# Mutating an antibody against cystatin-B

Cystatin-B is a small protein inhibitor of cysteine proteases. Here it was the target of an antibody Fv, a pair of heavy and light variable domains.

Target sequence: MMCGAPSATQPATAEIQAIADKVKSQLEEKENKTFPVFKAVEFKSQVVAGRNLFIKVQVDDDDFVHLRVFESLPHENKPLTLSSYQTNKSRHDELTYF

Starting design: VH: QVQLQESGPGLVKPSETLSLTCTVSGGSVSSGGALWGWIRQPPGKGLEWIGSINGGGYTEYNPSLKSRVTISVDTSKNQFSLKMNSMTAADTAVYYCARETARPISEEDPDPPLVFDYWGQGTLVTVSS VL: QSALTQPPSVSGAPGQRVAISCTGSSANIGGGFPVHWYQQLPRTAPKLLIYGSSYRPSGVPDRFSGSQSGTSASLVITGLQPEDEADYFCQSFDGISFARVFGTGTKVTVL

The site on the target included strand residues Lys44 to Val47, Arg51, Phe54 and Arg68, the Val48 to Gly50 loop, the Ser72 to Glu76 loop, and stretches near both termini, around Pro6 and Tyr97. Numbering is sequential along each chain, and antibody residues are marked heavy or light.

Nothing was measured: the structures were predicted, and every statement about binding was inferred from them. Each trial was compared with the parent, the best design up to that point, which at first was the starting design.

## Trial 1: heavy N54Y and E60D

Heavy N54Y with E60D was predicted to be very damaging. In the parent's CDR-H2, heavy Asn54 hydrogen-bonded to the backbone of target Val48 and Gly50, while heavy Glu60 bonded to that of Val47. The variant could not be placed reliably on the target, and this trial alone could not separate the two mutations.

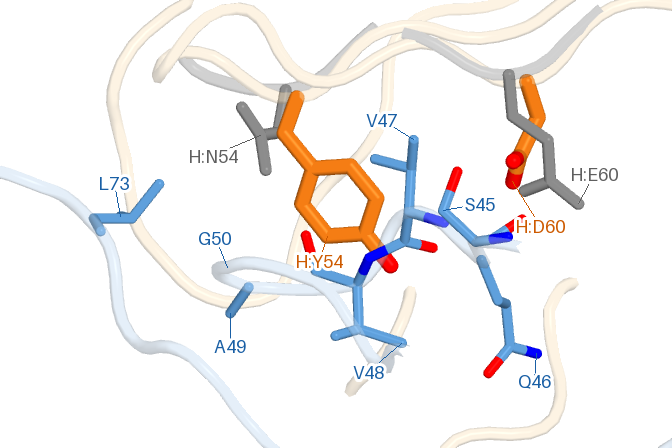
Heavy N54Y and E60D on the parent's pose near target Ser45 to Gly50, with old side chains gray, new ones orange and target residues blue. The close-ups each come from a single predicted structure, whose polar contacts are dashed; a bond that most other predictions lack is treated as absent in the text.

## Trial 2: light G95W

Light G95W made predicted binding much weaker. Light Gly95, in CDR-L3, had formed a backbone-to-backbone hydrogen bond with target Tyr97. No dependable complex emerged with tryptophan, whose bulk may have prevented such a close approach of the main chains.

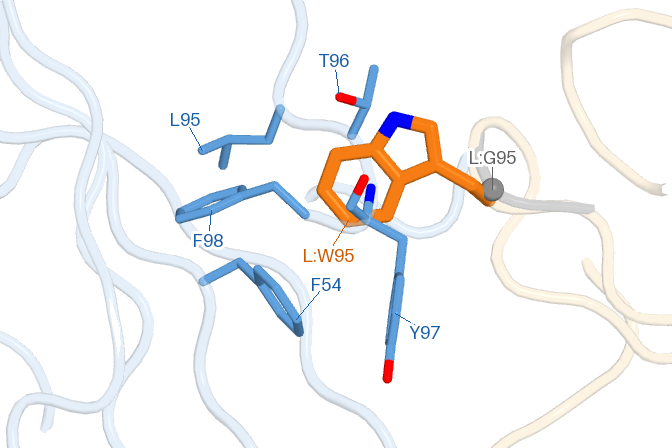
Light G95W on the parent's pose, near target Phe54 and Leu95 to Phe98.

## Trial 3: heavy N54E

The calculation strongly disfavored heavy N54E, and the binding mode became uncertain. Asparagine had rested against target Val47 and bonded to the adjoining loop backbone. Glutamate is longer, charged and unable to donate a side-chain hydrogen bond, so this position probably needed a compact, neutral amide.

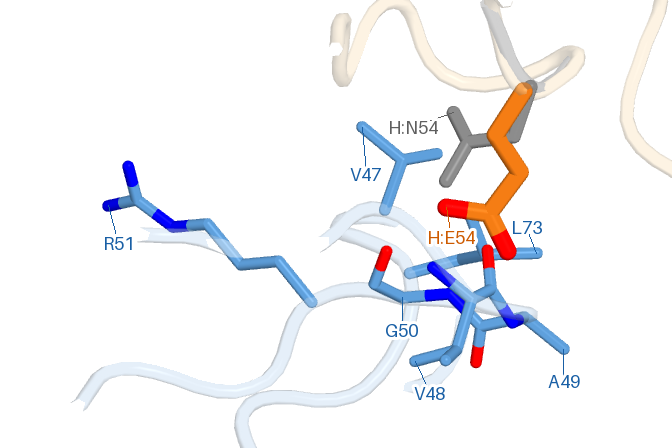
Heavy N54E on the parent's pose, near target Val47 to Arg51 and Leu73.

## Trial 4: heavy E60P and light G95E

Together, heavy E60P and light G95E were predicted to be very harmful, leaving no credible pose. Proline removed the carboxylate beside target Gln46 and Val47, while glutamate added size and charge where glycine had met target Tyr97. Either could have been responsible.

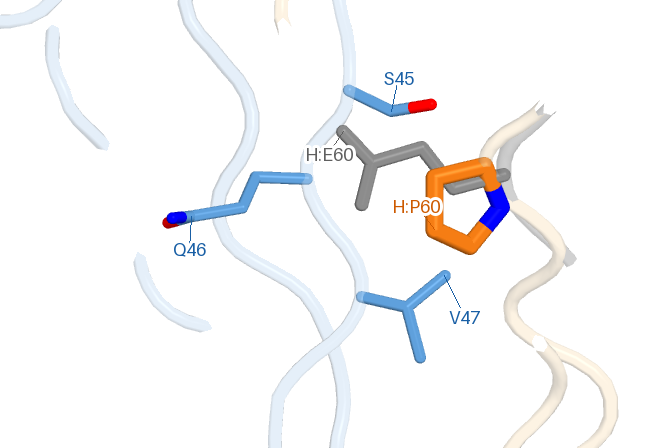
Heavy E60P on the parent's pose, beside target Ser45, Gln46 and Val47.

## Trial 5: light F98Q and R100I

Predicted binding was far weaker with light F98Q and R100I. In CDR-L3, light Phe98 had lain against target Lys44, Ser45, Gln46, Phe54, Thr96 and Tyr97, whereas light Arg100 only grazed Val47. Losing the ring seemed the likelier cause, although the mutations were paired and the new pose was unreliable.

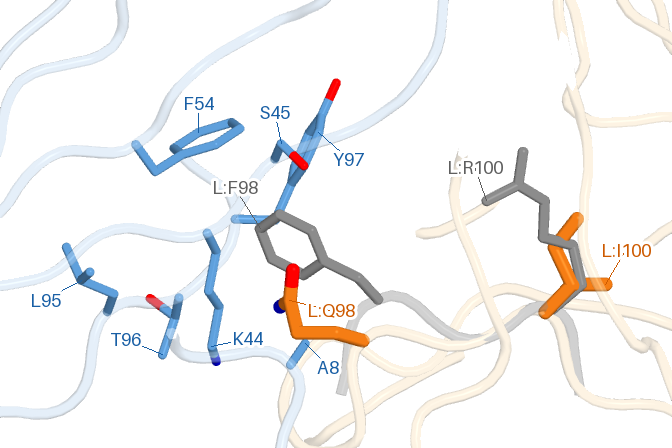
Light F98Q and R100I on the parent's pose, with target Lys44, Ser45, Phe54 and Tyr97.

## Trial 6: heavy P112M

Heavy P112M was strongly disfavored by the calculation. Heavy Pro112 had leaned on target Val48, and with methionine the antibody found no well-defined placement. Since methionine is also hydrophobic, proline's shape or its stiffening of CDR-H3 may have been what mattered.

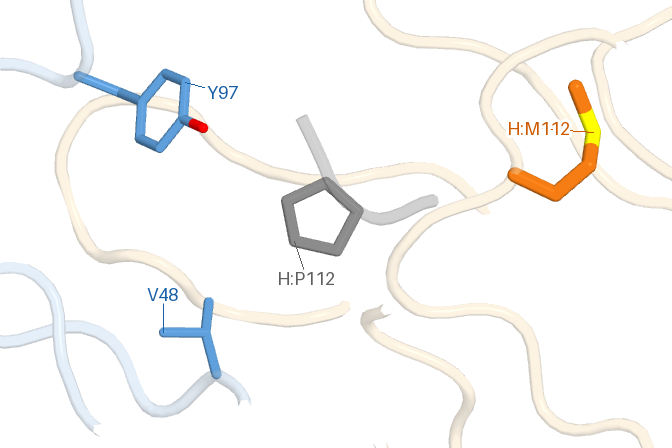
Heavy P112M on the parent's pose, with target Val48 and Tyr97.

## Trial 7: heavy E60D

Heavy E60D alone made predicted binding stronger. Aspartate kept the contacts with target Gln46 and Val47, including the bond to the Val47 backbone, and added a hydrogen bond to Ser45. The shorter acid apparently fitted this strand better, which pointed to N54Y as the problem in trial 1. This variant became the parent.

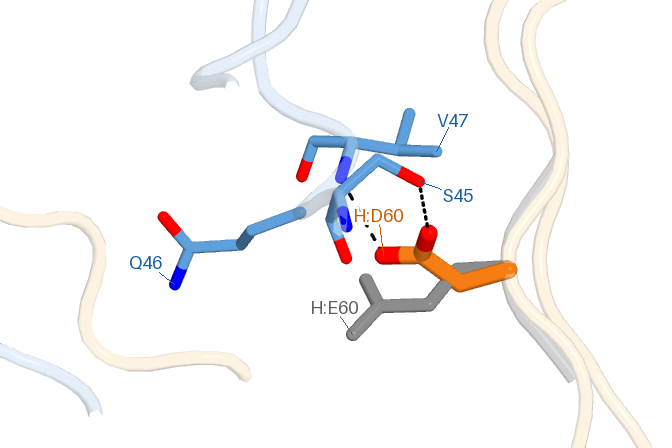
Heavy E60D beside target Ser45, Gln46 and Val47.

## Trial 8: heavy P112H and light F98Q

Combining heavy P112H with light F98Q was predicted to be severely damaging. Polar side chains replaced both the proline against target Val48 and the phenyl ring against target Phe54 and Tyr97. Without a trustworthy complex, the loss could not be divided between them.

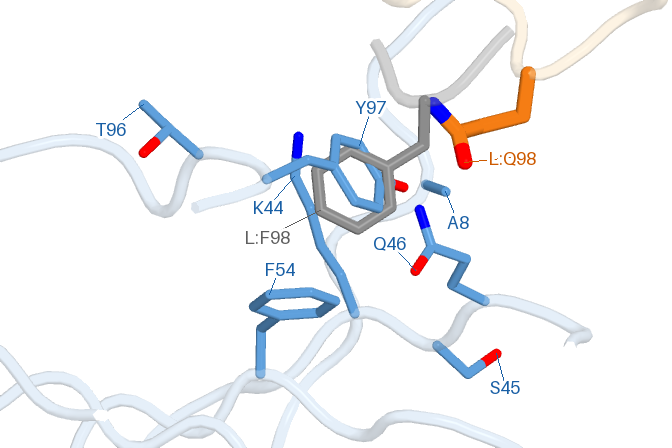
Light F98Q with target Lys44 to Gln46, Phe54, Thr96 and Tyr97.

## Trial 9: light F98N

With light F98N, predicted binding was again much weaker, and the pose was unresolved. This single mutation showed the importance of light Phe98. A small polar amide presumably could not cover the surface between target Lys44, Phe54 and Tyr97 as the ring had.

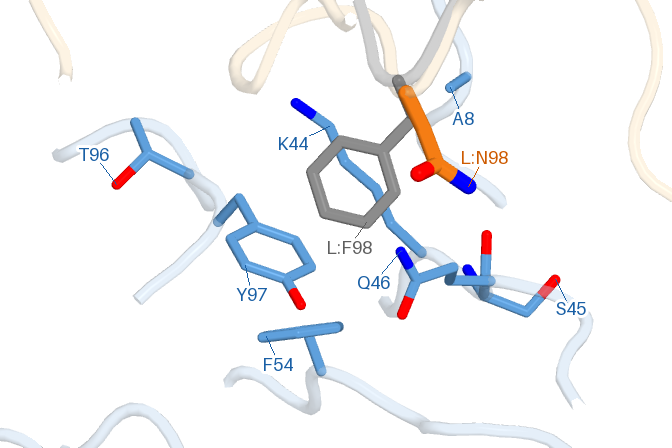
Light F98N on the parent's pose, with target Lys44 to Gln46, Phe54 and Tyr97.

## Trial 10: heavy T59S

Heavy T59S was predicted to be harmless but brought no gain. In CDR-H2, threonine had only brushed target Ser45 and Val47, and serine still brushed Val47. The missing methyl group seemed to contribute little, and the parent was kept.

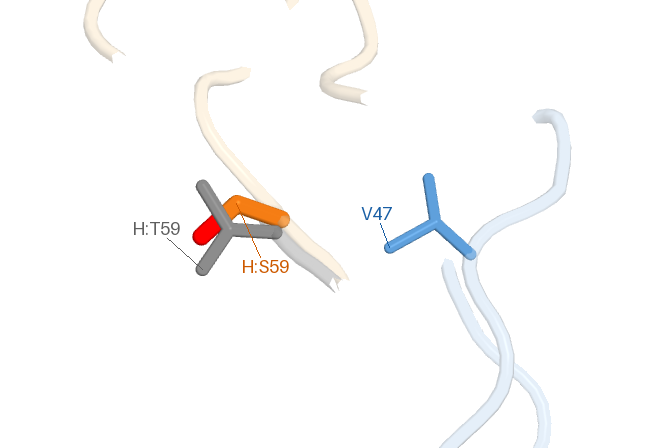
Heavy T59S near target Val47.

## Trial 11: heavy D111Y

The calculation disfavored heavy D111Y. Heavy Asp111, in CDR-H3, had made a salt bridge with target Arg68 and a hydrogen bond to Tyr97. Tyrosine still touched Tyr97 but lost both polar interactions, and heavy Pro112 lost its contact with target Val48. An aromatic ring appeared to be a poor exchange for the charge pair.

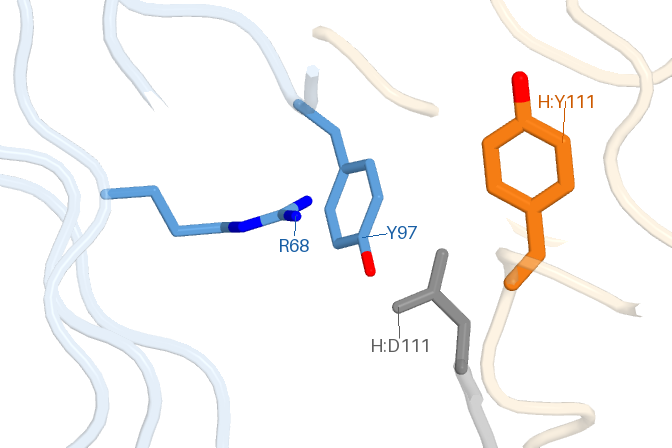
Heavy D111Y with target Arg68 and Tyr97.

## Trial 12: heavy G32R

Heavy G32R was predicted to be advantageous. Glycine in CDR-H1 had scarcely reached target Ala49, whereas arginine extended to form a salt bridge with target Glu76. That attraction probably outweighed the repulsion from target Lys78 nearby. The mutation joined heavy E60D in the parent.

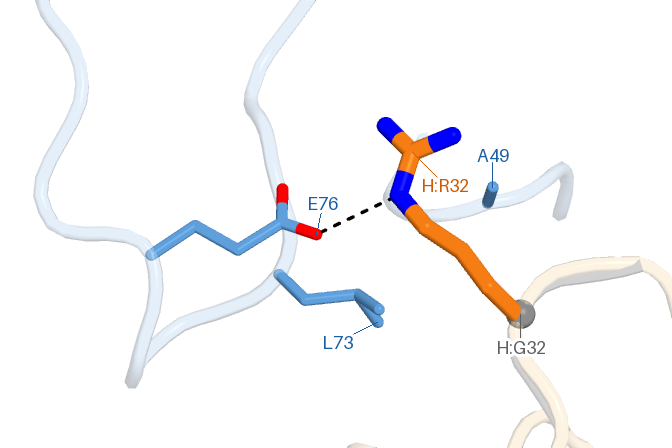
Heavy G32R with target Ala49, Leu73 and Glu76.

## Trial 13: light F98W

Light F98W proved very harmful in the prediction, and no convincing pose remained. Tryptophan is aromatic but larger than the phenylalanine that had fitted against target Phe54 and Tyr97. Taken with F98N, this suggested a need for both the nonpolar character and the size of a phenyl ring.

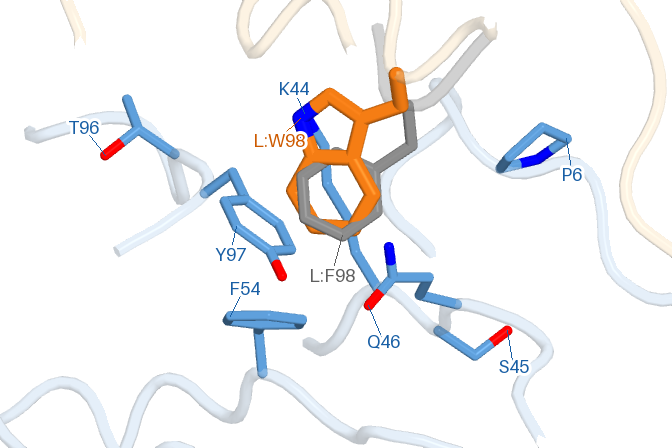
Light F98W with target Lys44 to Gln46, Phe54, Thr96 and Tyr97.

## Trial 14: heavy T59F

Predicted binding became far weaker with heavy T59F. Threonine had lightly touched target Ser45 and Val47, but phenylalanine met Gly4 and made a backbone hydrogen bond with Ala5. The antibody shifted, and heavy framework Pro63 lost target Pro6 and Ala8. A position that accepted serine apparently could not take a ring without disturbing the pose.

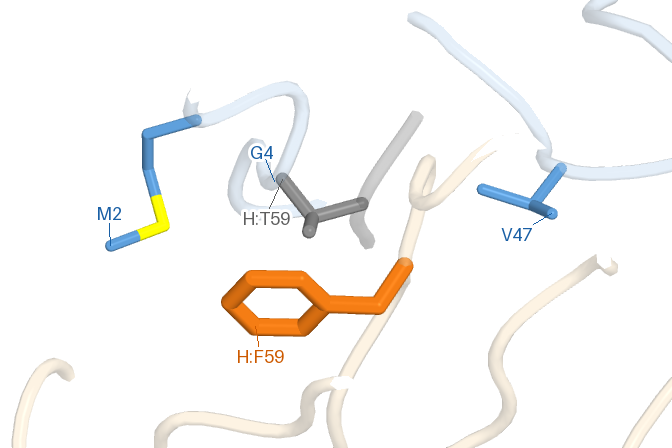
Heavy T59F with target Met2, Gly4 and Val47.

## Trial 15: heavy L35I and A102L

Heavy L35I with A102L was favored by the calculation. In CDR-H3, heavy Ala102 had no consistent contact in this parent, whereas leucine reached target Val48 and Ala49. In CDR-H1, heavy Ile35 kept target Val47 but gave up Val48. Heavy Tyr58 also lost target Val47, and heavy Arg32 was no longer close to target Lys78.

Better coverage of the hydrophobic loop may explain the gain, but neither mutation was tested alone. Both were carried forward.

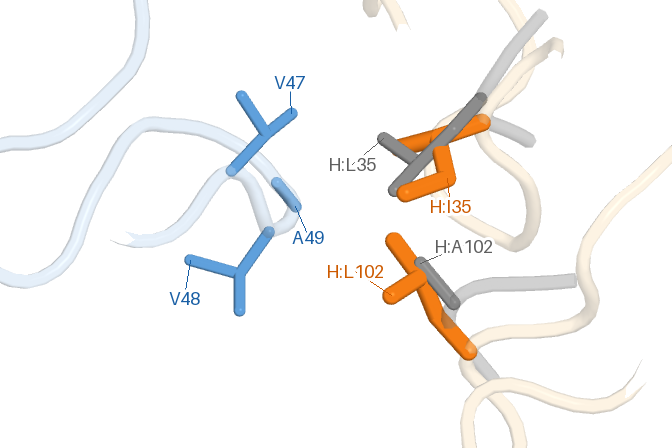
Heavy L35I and A102L around target Val47, Val48 and Ala49.

## Trial 16: heavy D111L

Heavy D111L weakened predicted binding. Leucine stayed against target Tyr97 but lost the hydrogen bond to it and the salt bridge with Arg68. A new bond from heavy Tyr58 to the backbone of target Ser72 did not compensate. As with D111Y, the missing carboxylate was the likely cause.

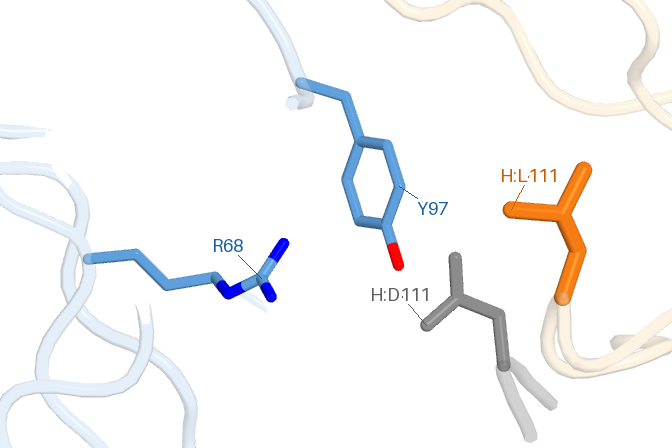
Heavy D111L with target Arg68 and Tyr97.

## Trial 17: heavy S52K and D60N

The pair heavy S52K and D60N was predicted to be highly damaging, with no reliable placement. Lysine put a long, charged side chain where CDR-H2 serine had just skimmed target Val47. Asparagine neutralized the aspartate that had bonded to the Val47 backbone. Crowding, altered charge or both could have contributed.

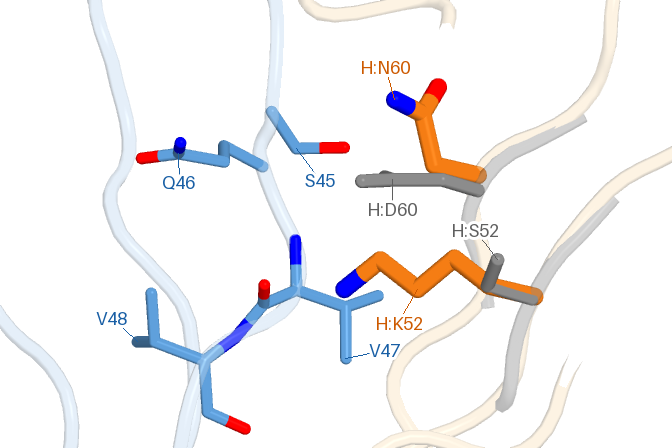
Heavy S52K and D60N on the parent's pose, near target Ser45 to Val48.

## Trial 18: heavy I35L and Y58W

Heavy I35L with Y58W was predicted to be tolerated, with essentially no change. The restored leucine regained target Val48. In CDR-H2, tryptophan kept tyrosine's contacts with target Gly50, Arg51 and Pro74 and added Val47, Glu71, Ser72 and Leu73. The contacts did not explain why this wider footprint brought no gain, and the parent was retained.

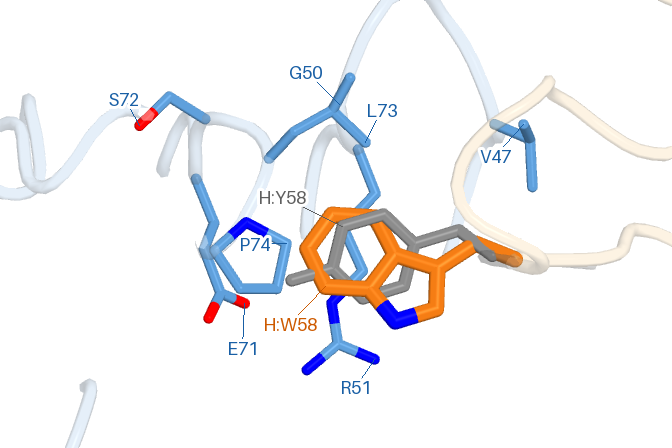
Heavy Y58W with target Val47, Gly50, Arg51 and Glu71 to Pro74.

## The final design

The best design came from trial 15 and carried heavy G32R, L35I, E60D and A102L, with the light chain unchanged. Its interface was modelled with confidence, and its predicted binding was much stronger than at the start. The bond from heavy Asp60 to target Ser45 did not persist, so it was an uncertain explanation for that mutation's benefit.

Final design: VH: QVQLQESGPGLVKPSETLSLTCTVSGGSVSSRGAIWGWIRQPPGKGLEWIGSINGGGYTDYNPSLKSRVTISVDTSKNQFSLKMNSMTAADTAVYYCARETLRPISEEDPDPPLVFDYWGQGTLVTVSS VL: QSALTQPPSVSGAPGQRVAISCTGSSANIGGGFPVHWYQQLPRTAPKLLIYGSSYRPSGVPDRFSGSQSGTSASLVITGLQPEDEADYFCQSFDGISFARVFGTGTKVTVL

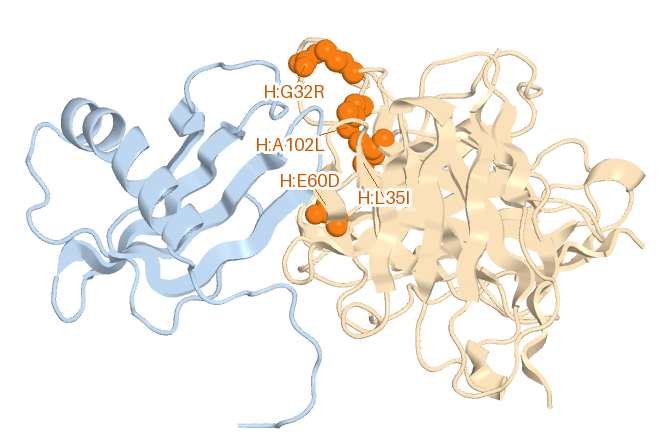
The final complex, with the target pale blue, the antibody pale orange and side chains that differ from the start as orange spheres.

## What this target wants from a binder

Around target Val47 to Gly50, the predictions favored nonpolar contact combined with short polar side chains that bond to the backbone. Heavy Ile35, Leu102 and Pro112 supplied the former, and heavy Asn54 and Asp60 the latter. An aromatic residue at heavy 58 covered target Arg51 and Pro74.

Near target Phe54 and Tyr97, they favored phenylalanine at light 98, with glycine at light 95 allowing the backbones to meet. They also favored complementary charges: heavy Asp111 opposite target Arg68, and heavy Arg32 opposite target Glu76.

The changes to avoid, according to the calculation, were bulky residues at heavy 59 or light 95, loss of the acid at heavy 111, and replacement of heavy Asn54, heavy Pro112 or light Phe98. The predicted gains came from refining or adding contacts while those residues stayed in place.